The target was a RidA family protein, with this sequence: MTVRDVVFPAGRQALYERNRYSPAVRSDGLLFVSGQVGSRDDGSPEPELETQVRRAFDNLNAVLAAAGCGFDDVLDVTVFMVDAEANFERIWKIVPEYWGEAPYPTLTAVGVNWLYGFSFEIKVVARLPEGR

The starting binder had this sequence: SESDRLIEQSFELRRRVDESDLSESEKQRLRVIAQRLLEVAEKGIGPSRGRGAAAYVEAIESRLQ

In silico complex, binder last:
């Protein structure tokens, strides 16, 4: 069996180990990243929607950086939204800012009933730096 | 300049990694991150890239402590 090659963002290793899942796993030149939500340091959601979305990207950035990746390495994006029809326009003014210029990553965005008390979650796959 | 400061910081962090008692496997992973910090610093810093630079610094420093 292949041992999973795990990446932890700074300062959160105990949290992930306690909850028995990984922030990200490296395999075959790719980084598989757990969905990131707009949690504050104490785990609570940012209450304002746009701030929560930007916090989720900050949390994603911490995981990407720990693997030597940035947003320009993101290949595949899945977005989950609570109240998606009501919230989509506000969220989508923000999300594309992170991709910069073409070519863009692949994308799926869907509505869900529940995200642990959050309104937004982003899950990505990224390419790893050359030589790894 | 901010780019010059981050470039110098990337070399300092690389040196601290090399001098640490971390395993060679961990050192290699941190050297990759230090190289990415250098690349971001050399291309110039916008607001998004500035946040990216700080995340690379924190990723390395957390392992050195």
């Amino acid at each position: 069996m292949t041992v999973r090659d795990v990446v932890f963002p700074a300062g959160r290793q105990a949290l992930y180990e306690r909850n028995r899942y990984s922030p990200a796993v490296r395999s075959d030149g790719l980084l598989f990243v757990s969905g990131q939500v707009g949690s504050r340091d104490d785990g609570s959601p940012e209450p304002e929607l746009e701030t929560q979305v930007r916090r989720a990207f900050d949390n994603l950035n911490a995981v990407l950086a720990a693997a030597g990746c940035g947003f320009d390495d993101v290949l595949d994006v899945t977005v989950f939204m609570v109240d998606a029809e009501a919230n989509f326009e506000r969220i989508w003014k923000i999300v594309p800012e992170y991709w910069g210029e073409a070519p863009y990553p692949t994308l799926t965005a869907v509505g869900v009933n529940w995200l642990y008390g959050f309104s937004f979650e982003i899950k990505v796959v990224a390419r790893l730096p050359e030589g790894r | 300049s901010e780019s010059d400061r981050l470039i110098e910081q990337s070399f300092e962090l690389r040196r601290r990694v090399d001098e640490s008692d971390l395993s060679e496997s961990e050192k290699q992973r941190l050297r990759v991150i230090a190289q990415r910090l250098l690349e971001v610093a050399e291309k110039g810093i916008g607001p998004s890239r500035g946040r990216g630079a700080a995340a690379y610094v924190e990723a390395i420093e957390s392992r050195l402590q």

None of these binders was made or tested, and all the structures and binding effects described are computed predictions.

## Step 1: S62W

The first change put tryptophan in place of S62, on the binder's third helix, where the serine had rested against A10 in a target loop. The variant came out ahead in the prediction and became the working design. W62 kept the contact with A10 and also reached target F8, G11 and Q13, while binder R36 gained packing against target G68. The broad indole ring probably helped by covering loop surface that serine was too small to reach.

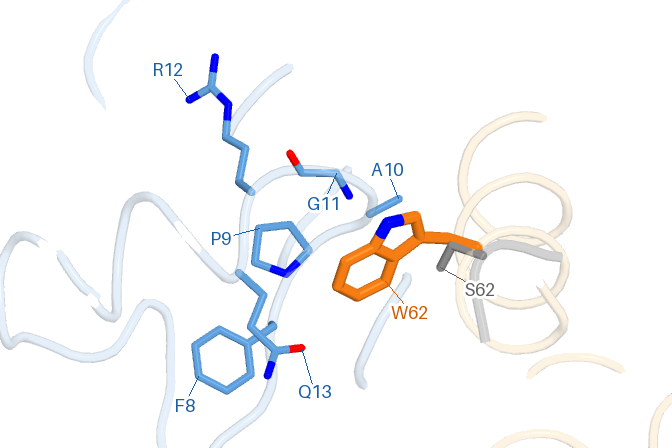
S62W beside target F8, A10, G11 and Q13, with the old side chain in gray, the new one in orange and the target's residues in blue. Throughout, dashed lines are the polar contacts of just the one model drawn; the description keeps to bonds found in a majority of the models.

## Step 2: R36E

On the binder's second helix, R36 formed salt bridges with target D72 and D73 and lay against target G68, hydrogen bonding to its backbone. With glutamate here, the binder was predicted to bind far more weakly, and the change was dropped. No reliable model of the complex emerged. A likely cause was the reversal of charge, which would set a carboxylate against the target's aspartates.

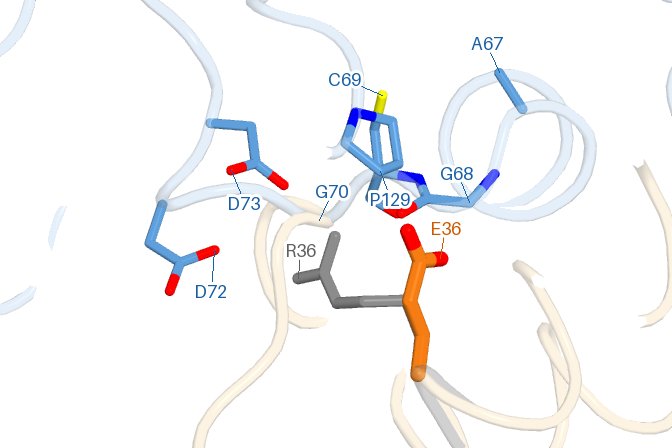
R36E, overlaid on the working design's pose, near target G68, D72 and D73.

## Step 3: R63D

Aspartate replaced binder R63, which sat near the end of the third helix and hydrogen bonded to target Q13. Predicted affinity decreased sharply, so R63 stayed. The variant could not be placed on the target with any certainty, which left the reason open. Aspartate is much shorter than arginine and opposite in charge, and either difference could have mattered.

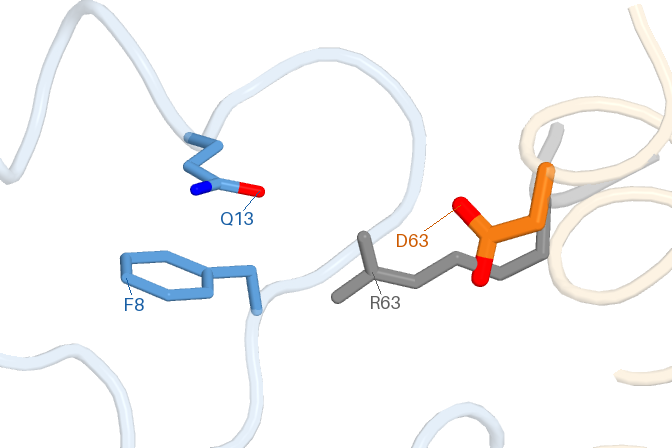
R63D with target F8 and Q13.

## Step 4: G52Q

Binder G52, in the third helix, only grazed target N61. Changing it to glutamine was computed to be favorable, and Q52 joined the working design. The new residue made light contact with target N61, G70, F71 and D72, and binder E58 settled against target A10. Such modest contacts did not clearly explain the gain. Glutamine favors a helix more than glycine does, so a steadier third helix may have contributed.

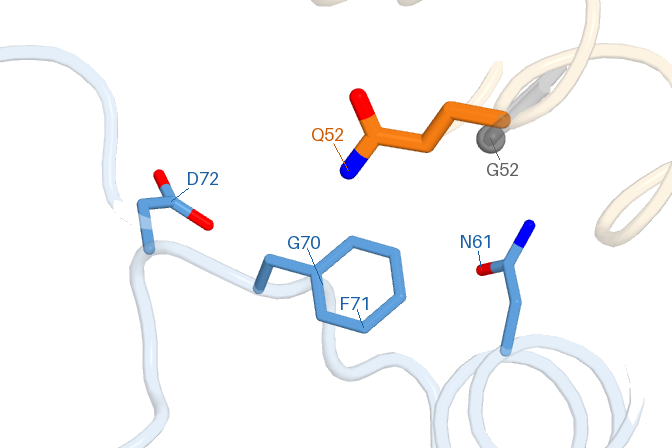
G52Q among target N61, G70, F71 and D72.

## Step 5: W62K

This step exchanged binder W62, then lying against target A10 and G11, for lysine. The variant came out far behind in the prediction, and tryptophan was retained. K62 still packed against A10 but no longer against G11. Like the original serine, lysine seemed unable to cover this loop as a flat aromatic ring could.

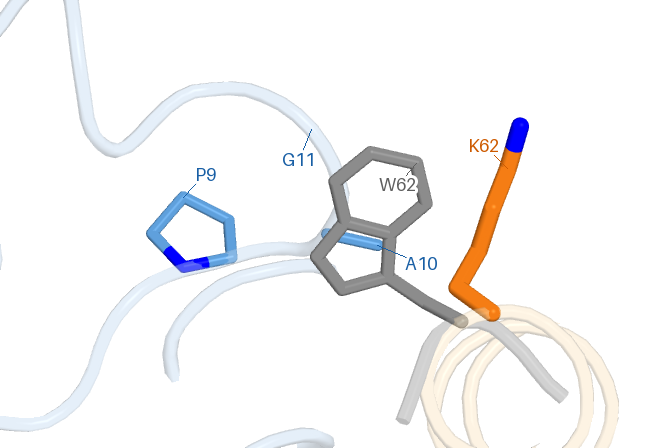
W62K next to target P9, A10 and G11.

## Step 6: R29D+S48V

Two binder positions changed together, R29 to aspartate and S48 to valine. R29, on the second helix, had a salt bridge with target D5 but also pressed against the like-charged target R26. S48, on the third helix, had no lasting contact with the target. Predicted affinity increased, and both changes were carried forward.

D29 formed a salt bridge with target R132, and V48 packed against target F71 and Y98. Nearby, binder Q52 now packed against F71, and binder R51 gained a salt bridge with target D58 and a backbone hydrogen bond to target N61. Relief of charge repulsion and new hydrophobic packing were both plausible reasons, but the step could not divide the credit between the changes.

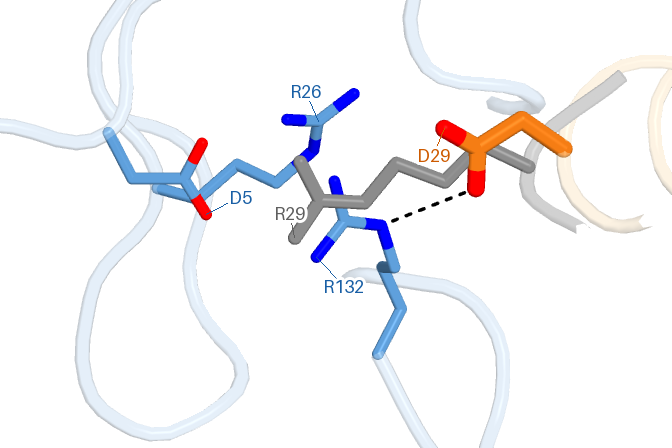
R29D with target D5, R26 and R132.

## Step 7: D29N

Binder D29, the salt-bridge partner of target R132, was changed to asparagine, which has a similar shape and no charge. This variant was predicted to bind more weakly and was set aside. N29 still lay against R132 and hydrogen bonded to it. Because the contact survived, the loss suggested that the negative charge itself was useful.

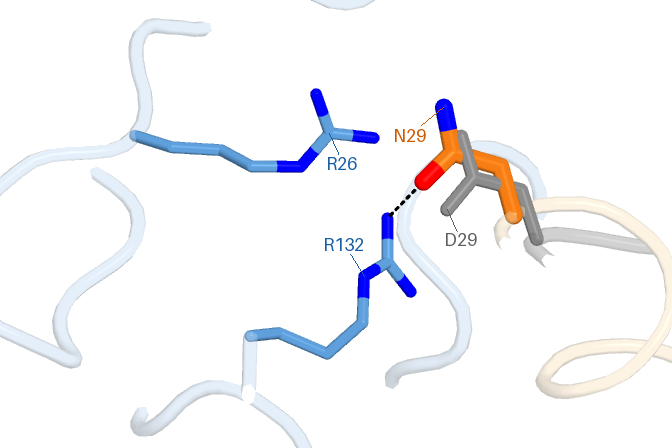
D29N beside target R26 and R132.

## Step 8: R36E

Glutamate was tried at binder position 36 in the updated working design, where arginine paired with target D72 and D73, touched C69 and hydrogen bonded to the G68 backbone. The change was computed to be strongly unfavorable and was not kept. This time the complex could be modelled, and E36 merely rested against G68, without the salt bridges or the hydrogen bond. That supported the inference that this acidic patch was a poor place for a negative charge.

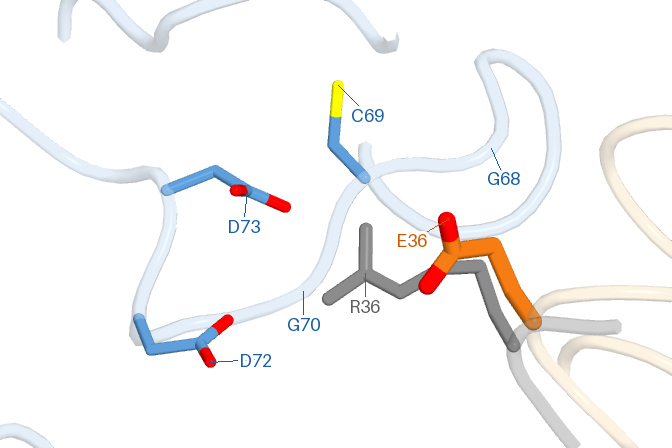
R36E with target G68, C69, D72 and D73.

## Step 9: I33F+R36N

On the binder's second helix, phenylalanine replaced I33, which packed against target A66, and asparagine replaced R36, the partner of target D72 and D73. The pair came out far behind in the prediction, and neither change was adopted. There was no trustworthy binding arrangement to inspect. Asparagine could not supply salt bridges, and the bulky ring may have crowded A66, but the two effects could not be separated.

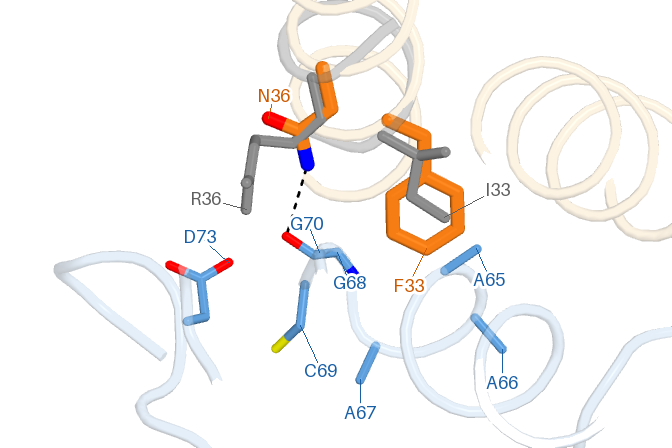
I33F+R36N near target A65, A66, G68 and D73.

## Step 10: Y56F

Y56, on the binder's third helix, packed against target A65 and C69 and hydrogen bonded to the C69 backbone. Changing it to phenylalanine removed only the hydroxyl group. Predicted affinity decreased, and the working design kept tyrosine. F56 still sat against target A65, G68 and C69, so the missing hydrogen bond was the likeliest cause. Tyrosine apparently served here as both a packing surface and a polar partner.

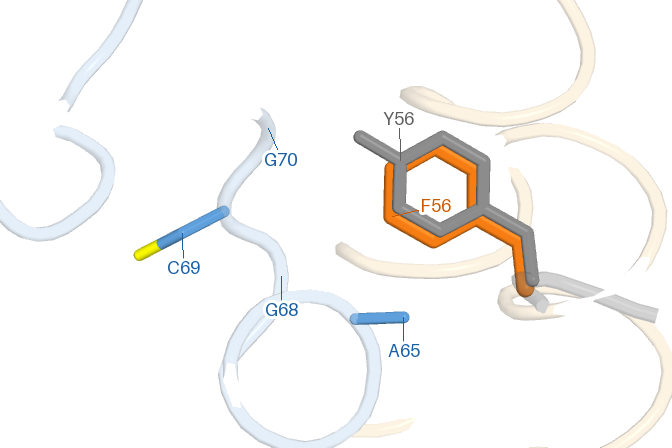
Y56F against target A65, G68 and C69.

## Step 11: E58A

Binder E58, which leaned on target A10 from the third helix, was shortened to alanine. Predicted affinity stayed about the same, and E58 was left in place. A58 only brushed A10. The glutamate's packing therefore seemed to add little, a reminder that a contact in a model need not be an important one.

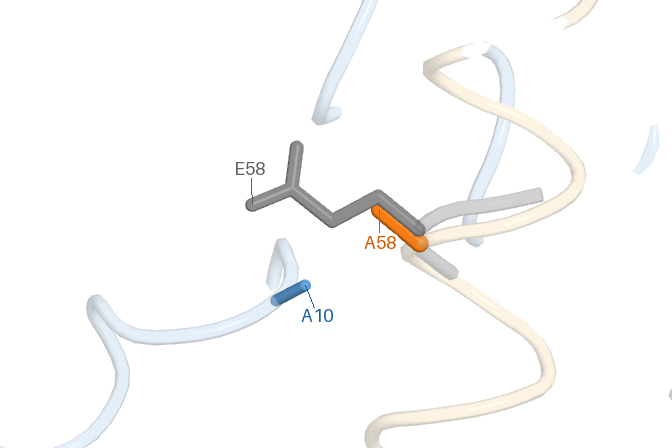
E58A beside target A10.

## Step 12: K43L

Leucine replaced K43, a residue of the binder's second helix that made only glancing contact with target D72. The variant came out about level in the prediction and was not taken forward. L43 had no persistent contact with the target. Although the lysine was near an aspartate, it had formed no salt bridge, so there was probably little to lose.

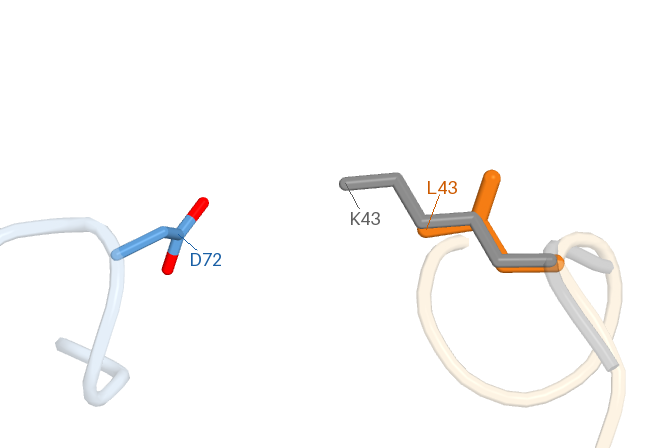
K43L near target D72.

## Step 13: R36L+R63M

Two binder arginines became hydrophobic residues, leucine at 36 and methionine at 63. R36 had engaged target G68, C69, D72 and D73, whereas R63 by now only skimmed target A66. The variant was predicted to bind much more weakly and was discarded. Its position on the target was uncertain. Loss of the salt bridges at 36 was a reasonable explanation, but position 63 had also been sensitive in step 3, so neither change could take the blame alone.

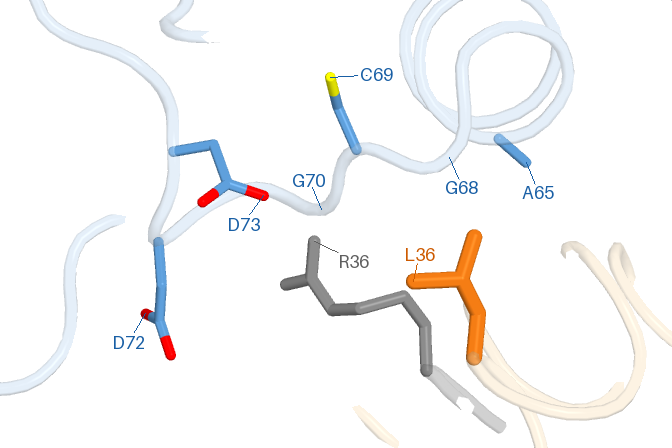
R36L with target G68, C69, D72 and D73.

## Step 14: R36E+W62E

Glutamate replaced both binder R36, which paired with target D72 and D73, and binder W62, which covered target A10 and G11. Predicted affinity decreased steeply, and the working design stood. The prediction gave no dependable structure for the complex. R36E alone had already produced a large computed loss, so this step said little about W62E, although removing the ring may have added to the cost.

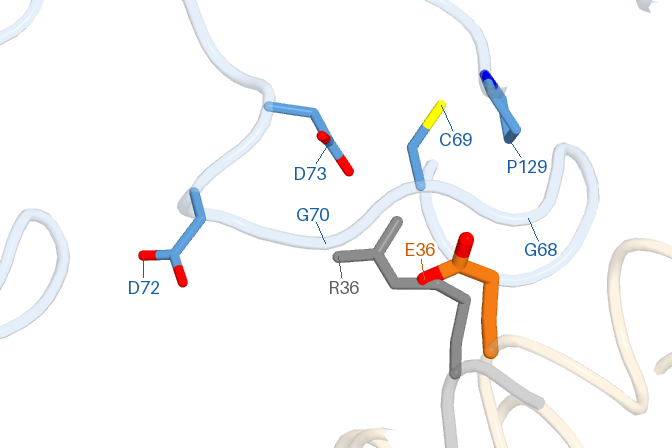
R36E near target G68, D72, D73 and P129.

## Step 15: R36K

Lysine was substituted for binder R36, which had salt bridges to target D72 and D73, packing against C69 and a hydrogen bond to the G68 backbone. The change was computed to be roughly neutral, and arginine remained in the working design. K36 formed a salt bridge with D73 and lay against G68, without the D72 pairing or the backbone bond. Positive charge on a long side chain thus appeared to matter more than arginine's exact contacts.

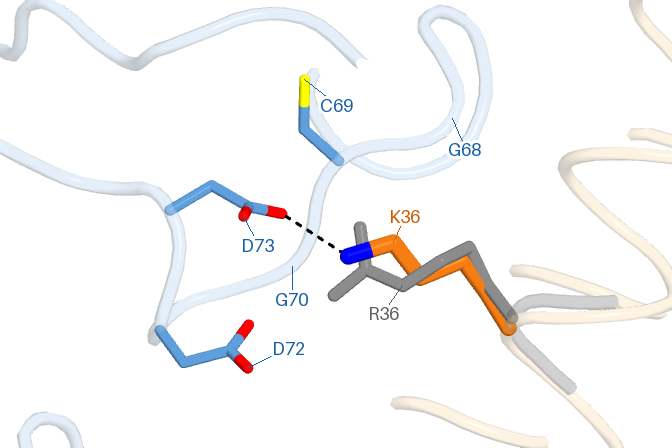
R36K with target G68, D72 and D73.

## Step 16: R51L

On the binder's third helix, R51 had a salt bridge with target D58 and a backbone hydrogen bond to target N61. With leucine there, the binder was predicted to bind about as tightly as before, and the change was not adopted. L51 lost the salt bridge but kept the backbone bond, which needs no particular side chain. This charge pair seemed dispensable, perhaps because its attraction barely repaid the cost of drawing the charges away from water.

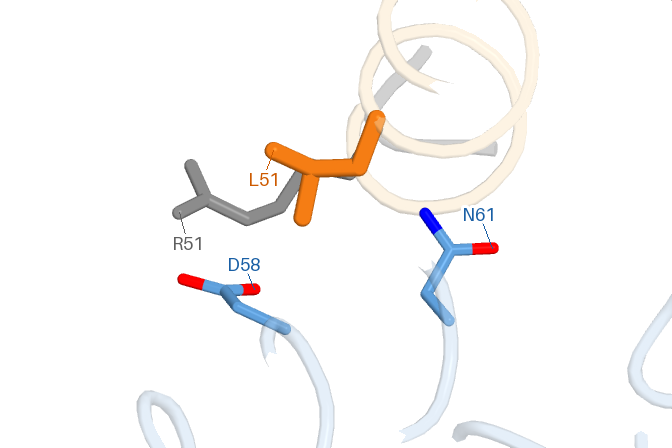
R51L beside target D58 and N61.

## Step 17: D29Q

Glutamine, longer than aspartate and uncharged, replaced binder D29 opposite its salt-bridge partner, target R132. The variant came out behind in the prediction, so D29 stayed. Q29 made only faint contact with target R26 and R132. Both neutral amides had now fallen short of aspartate, strengthening the inference that this basic patch favored a negative charge.

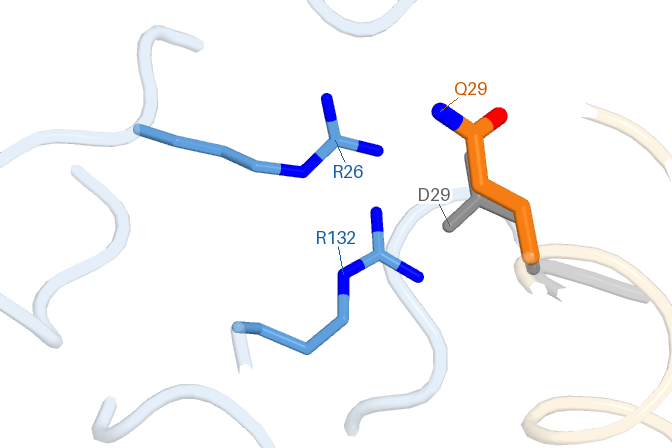
D29Q with target R26 and R132.

## Step 18: I33T

Binder I33, packed against target A66, was changed to the smaller and more polar threonine. This was computed to be unfavorable, and isoleucine was retained. T33 lost the packing on A66 and only grazed target A65 and G68, while binder A59 gained contact with A65. That new contact apparently did not make up for the lost hydrophobic fit.

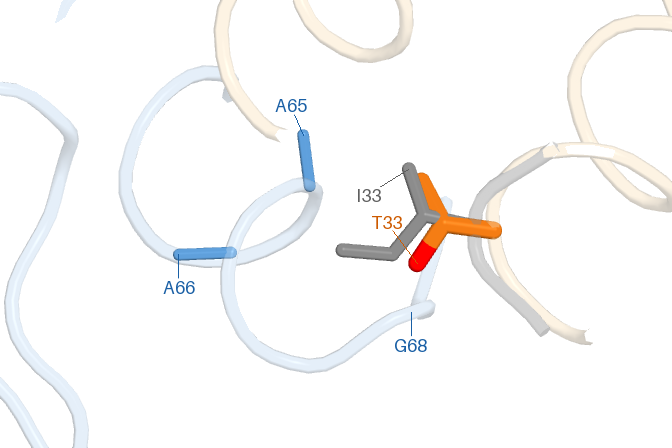
I33T near target A65, A66 and G68.

## The final design and the target's preferences

The best design overall was the working design from step 6, carrying R29D+S48V+G52Q+S62W. It was predicted to bind far more tightly than the starting binder, and its interface was modelled with confidence.

Its sequence was: SESDRLIEQSFELRRRVDESDLSESEKQDLRVIAQRLLEVAEKGIGPVRGRQAAAYVEAIEWRLQ

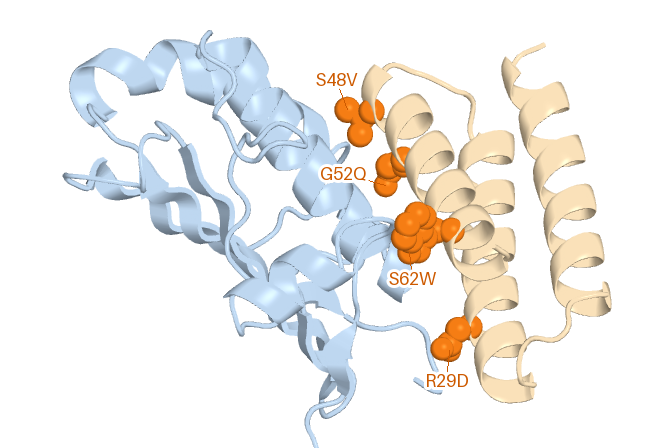
The whole final complex, with the target in pale blue, the binder in pale orange and the side chains that differ from the start as orange spheres.

The predictions most clearly favored a long, positively charged side chain at binder position 36, facing target D72 and D73, and tryptophan at 62, covering the target loop at A10 and G11. They also favored aspartate at binder position 29 opposite target R132, hydrophobic isoleucine at 33 against target A66, and tyrosine at 56, with its hydroxyl available to the target C69 backbone. Glutamine was preferred to glycine at binder position 52. Valine at 48, against target F71 and Y98, belonged to a favorable pair of changes but was never tried alone.

Binder positions 43, 51 and 58 each accepted the one substitution tried with little predicted effect. The changes to avoid, according to the predictions, were reversing the charge at 36 (and probably removing it), placing aspartate at 63, trading the ring at 62 for a small or charged side chain, neutralizing 29, making 33 smaller and polar, and removing the hydroxyl at 56.